Interviewer: What surface does this nanobody cover on its target, a SUI1 domain-containing protein from Mesangiospermae?

The target is: MVEPDGQIPPPFPPPFDPFSDANDDSAAPGAKGYVHIRIQQRNGRKSLTTVQGLKKEFSYEKILKDLKKEFCCNGNVVQDKELGKVIQLQGDQRKNVSNFLVQAGIVKKEQIKLHGF

The starting nanobody is: EVQLLESGGGEVQPGGSLRLSCAASGFESLLDYMSWYRQAPGKQREWVSTINVIGRTSYAESVKGRFTISRDNAKNTLYLQMSSLRAEDTAVYYCAKGRGSPPTLTITIESWGQGTLVTVKP

Designer: It covers neighbouring helices and a proline-rich stretch near the N-terminus, a mix of hydrophobic and charged residues. Structures and outcomes alike are computed, with each swap's effect inferred from a prediction of the interface rather than measured. Numbering runs sequentially along each chain.

Interviewer: What do L31R and R56F do to the nanobody?

Designer: Predicted affinity decreases sharply, so the start remains the running best. L31 in CDR1 originally rests against target E70, F100 and Q103, and R56 in CDR2 against target F19 and G105. The variant has no reliable pose, and neither swap can be singled out.

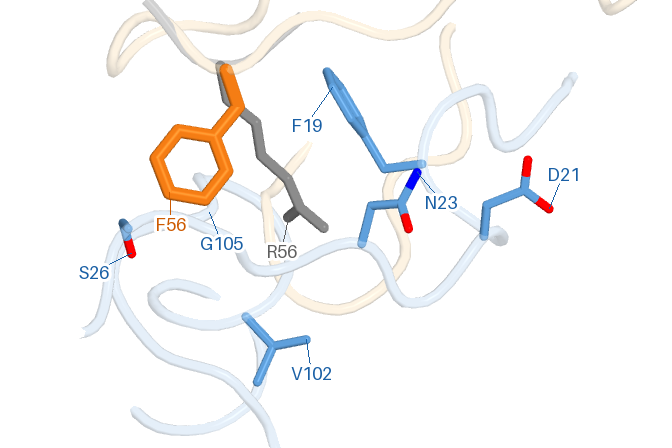
R56F overlaid on the earlier pose near target F19 and G105, with the old side chain gray, the new orange and target residues blue. Throughout, dashed lines are the polar contacts of just the one model drawn; the text goes by what most predictions agree on, which may be fewer bonds.

Interviewer: And S101N, in CDR3?

Designer: It is predicted to boost binding and is kept. Serine only grazes target Q103, whereas asparagine hydrogen-bonds to it through its own backbone. Binder R56 and P102 also gain hydrogen bonds, which may outweigh lost packing on target P18.

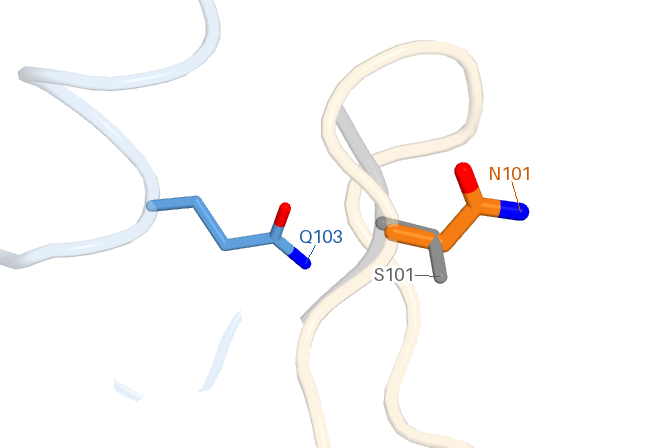
S101N beside target Q103.

Interviewer: What about G100A with P103R, in the same loop?

Designer: This design comes out ahead in the prediction and becomes the running best. Alanine packs against target Q103, which glycine hardly reaches. Proline's faint contact with target N99 gives way to arginine lying against target F71. Either larger side chain could be helping.

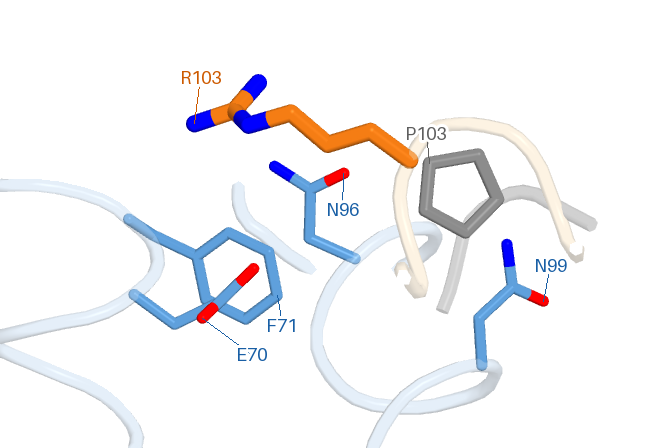
P103R near target E70, F71 and N99.

Interviewer: How does L30Y fare in CDR1?

Designer: It is expected to reduce affinity and is dropped. Leucine nestles among target K62, I63, D66 and F100. Tyrosine keeps most of that and adds a hydrogen bond to the target's S59 backbone, so the contacts don't readily explain the loss.

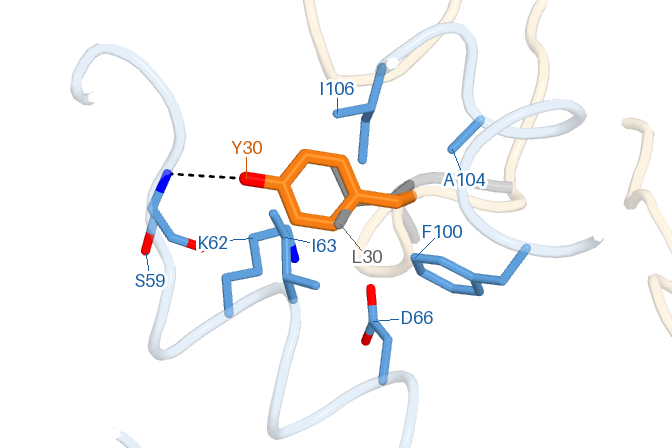
L30Y among target S59, K62, I63 and F100.

Interviewer: And L30N with R56Y?

Designer: That is a far poorer predicted binder, with no dependable pose. Polar asparagine may suit leucine's hydrophobic site badly, though replacing R56, which contacts target F19 and G105, could also matter.

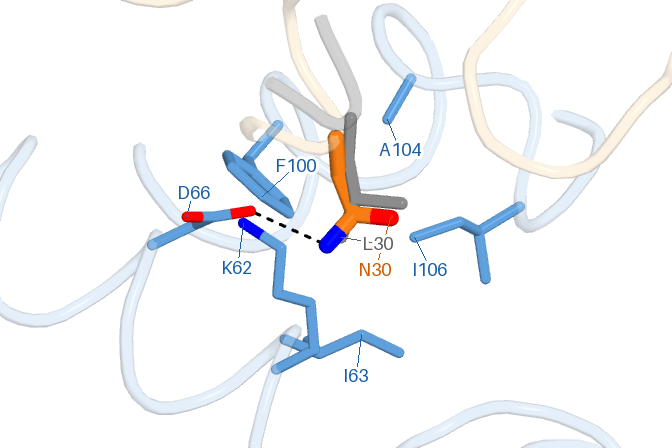
L30N near target I63, D66 and F100.

Interviewer: What happens with Y33F in CDR1 and S58G in CDR2?

Designer: Predicted affinity increases, and both carry forward. Y33's packing on target P18 and F19 disappears, as do the old residues' hydrogen bonds to the target backbone. Elsewhere, binder R103 gains a hydrogen bond to the backbone of target E70, and binder I107 meets target P11. Perhaps the trimming lets CDR3 settle better.

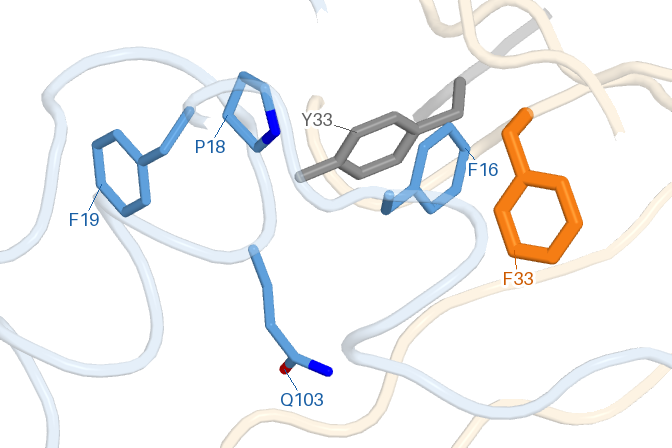
Y33F near target P18, F19 and Q103.

Interviewer: What of L30N with I51W?

Designer: The pair is predicted to diminish binding greatly, and the nanobody cannot be placed with confidence. L30 packs against the target, while I51 in CDR2 has no steady contact, so any harm from tryptophan might be indirect.

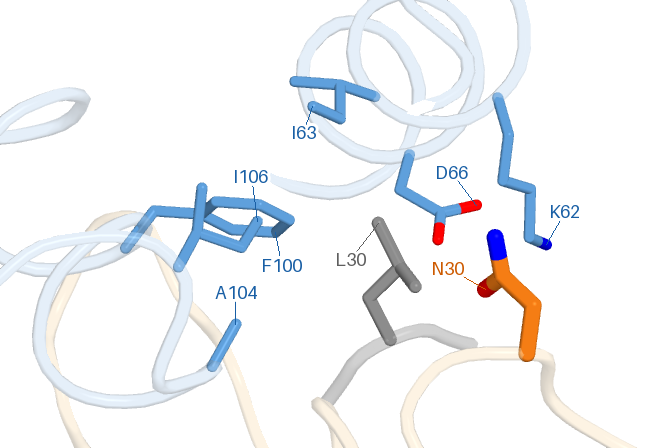
L30N overlaid on the earlier pose near target I63 and F100.

Interviewer: And P102S with I107L, in CDR3?

Designer: Predicted affinity is about unchanged, so the running best stands. Serine trades proline's packing on target E70 and F71 for a hydrogen bond to E70, keeping the backbone bond to target N99. The pose shifts, and residue 107 moves from target P11 to P14 and F16. These exchanges may cancel.

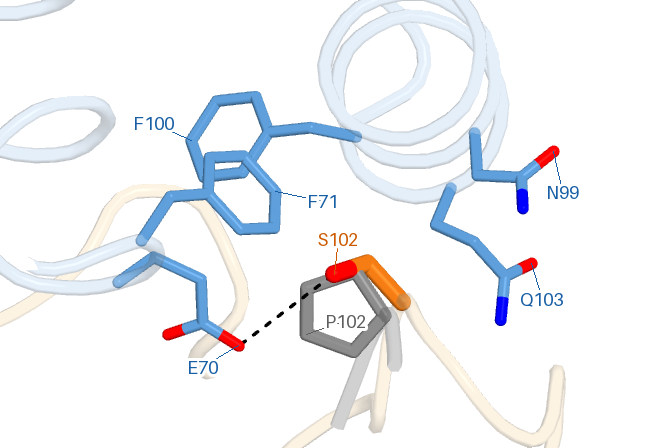
P102S among target E70, F71, N99 and F100.

Interviewer: How about T57N with A100S?

Designer: The design comes out about level and isn't kept. CDR2 residue 57 only brushes the target either way. Serine loosens alanine's contact with target Q103, at no evident cost in this pairing.

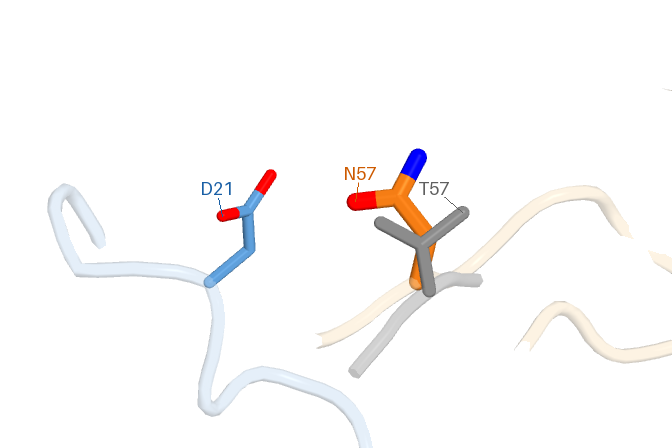
T57N beside target D21.

Interviewer: What do T50L and P102H give?

Designer: They come out behind in the prediction. Leucine in CDR2 gains packing on target P18 and F19. Histidine keeps most of proline's contacts but exchanges target E70 for N96, while binder R103 leaves target F71. Crowding in CDR3 is one possible cause.

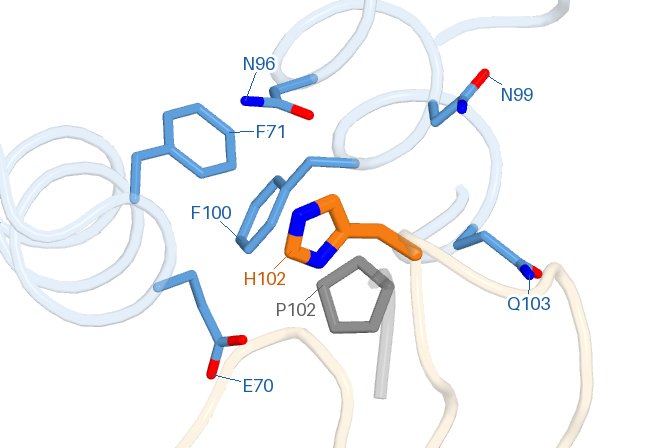
P102H near target E70, F71, N96 and N99.

Interviewer: And G58Y alone?

Designer: Predicted binding is much the same, so glycine stays. Where glycine scarcely meets the target, tyrosine reaches its N23 and D24. The pose shifts and binder I107 loses target P11, possibly offsetting that gain.

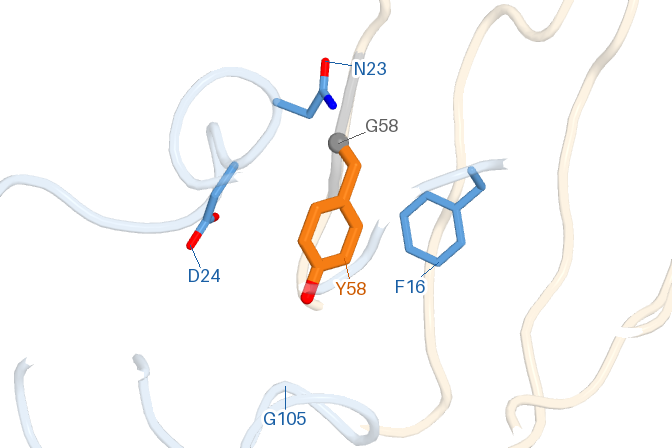
G58Y near target N23 and D24, with the old binder overlaid on the new pose.

Interviewer: What if G58Y comes with F33W?

Designer: Predicted affinity decreases. In a shifted pose, tyrosine meets target F16 and N23. Tryptophan, unlike phenylalanine, packs against target F16 and P18 and bonds to the backbone of target Q103. Y33 makes that bond too, hinting that anchoring this position is unhelpful.

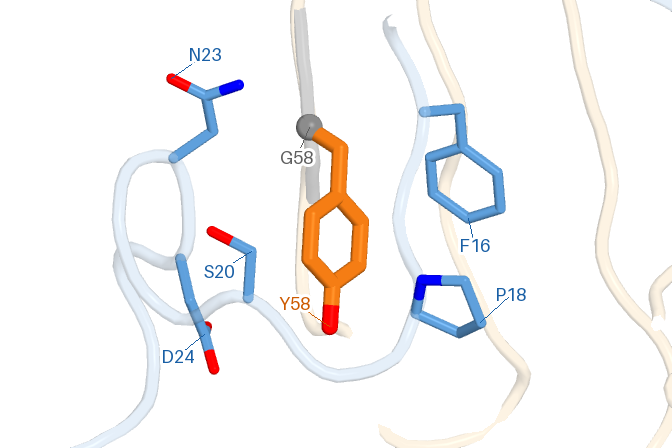
G58Y near target F16 and N23, with the old binder overlaid on the new pose.

Interviewer: And L30N with P102F?

Designer: This design falls far behind in the prediction, with no trustworthy pose. Both original residues press against target F100, so the pair may disturb that patch from both sides.

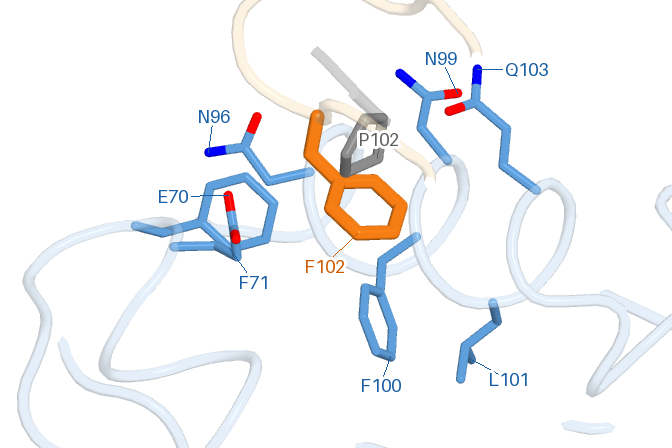
P102F among target E70, F71, N99 and F100.

Interviewer: What does L30N do by itself?

Designer: It is expected to reduce affinity greatly. Asparagine keeps the backbone hydrogen bond to target D66 and adds one from its side chain, but packing on target K62, I63 and F100 vanishes and the pose shifts. A polar bond apparently cannot replace that hydrophobic fit. This swap could suffice to explain the earlier losses involving it, without clearing its partners.

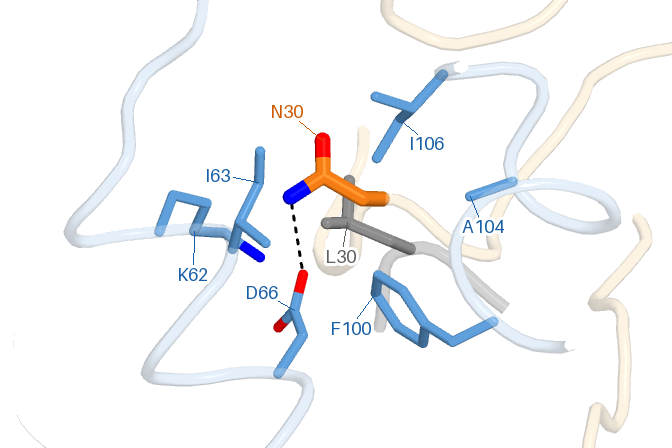
L30N among target K62, I63, D66 and F100.

Interviewer: How about L31W with I109L?

Designer: Predicted affinity drops steeply, and no convincing pose emerges. L31 lies against target E70 and F100, whereas I109 in CDR3 has no stable contact. Tryptophan's bulk is a plausible cause, though it isn't isolated.

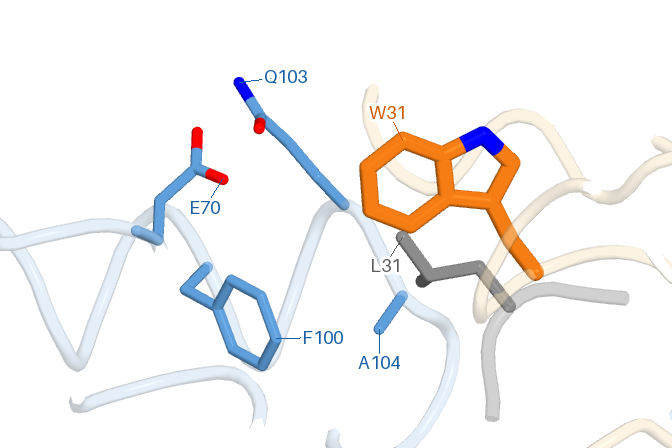
L31W near target E70, F100 and Q103.

Interviewer: And E28R in CDR1 with N52D in CDR2?

Designer: They make a much poorer predicted binder. E28's backbone hydrogen bond to target K62 is lost, as is N52's bond to the backbone of target A104, and both replacements merely skim the surface. Arginine may be repelled by the lysine, and aspartate cannot donate a hydrogen bond as asparagine can.

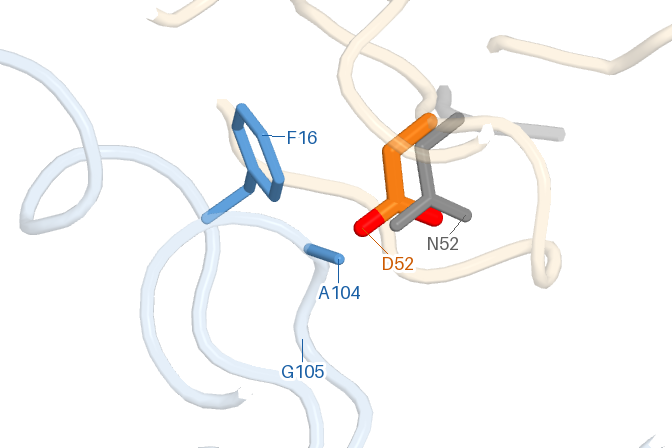
N52D near target A104 and G105.

Interviewer: Which design is best overall?

Designer: The one carrying Y33F, S58G, G100A, S101N and P103R: EVQLLESGGGEVQPGGSLRLSCAASGFESLLDFMSWYRQAPGKQREWVSTINVIGRTGYAESVKGRFTISRDNAKNTLYLQMSSLRAEDTAVYYCAKGRANPRTLTITIESWGQGTLVTVKP

It is a far better predicted binder than the start, with moderate confidence in its modelled interface.

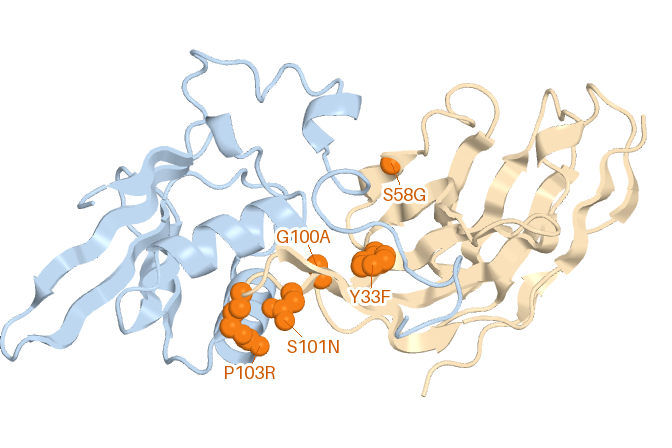
The final complex, with the target pale blue, the binder pale orange and side chains that differ from the start as orange spheres.

Interviewer: So what does this target want from a binder?

Designer: The predictions favor hydrophobic packing around target I63 and F100. Leucine at binder position 30 has the clearest support, while L31 is backed only by paired swaps. In CDR3, they favor N101, a compact residue at 102 whose backbone bonds to target N99, and A100 together with R103, against target Q103 and F71 respectively.

Around that core, they favor keeping binder E28 and N52 with their hydrogen bonds. The final model also pairs binder R56, K64 and R99 with target D24, D21 and E70, suggesting that positive charge suits those spots. Phenylalanine is favored at 33, though never changed alone, and 58 accepts glycine or tyrosine.

They argue against asparagine or tyrosine at 30 and, less certainly, large side chains at 31 or 102. Added contacts alone do not assure higher predicted affinity.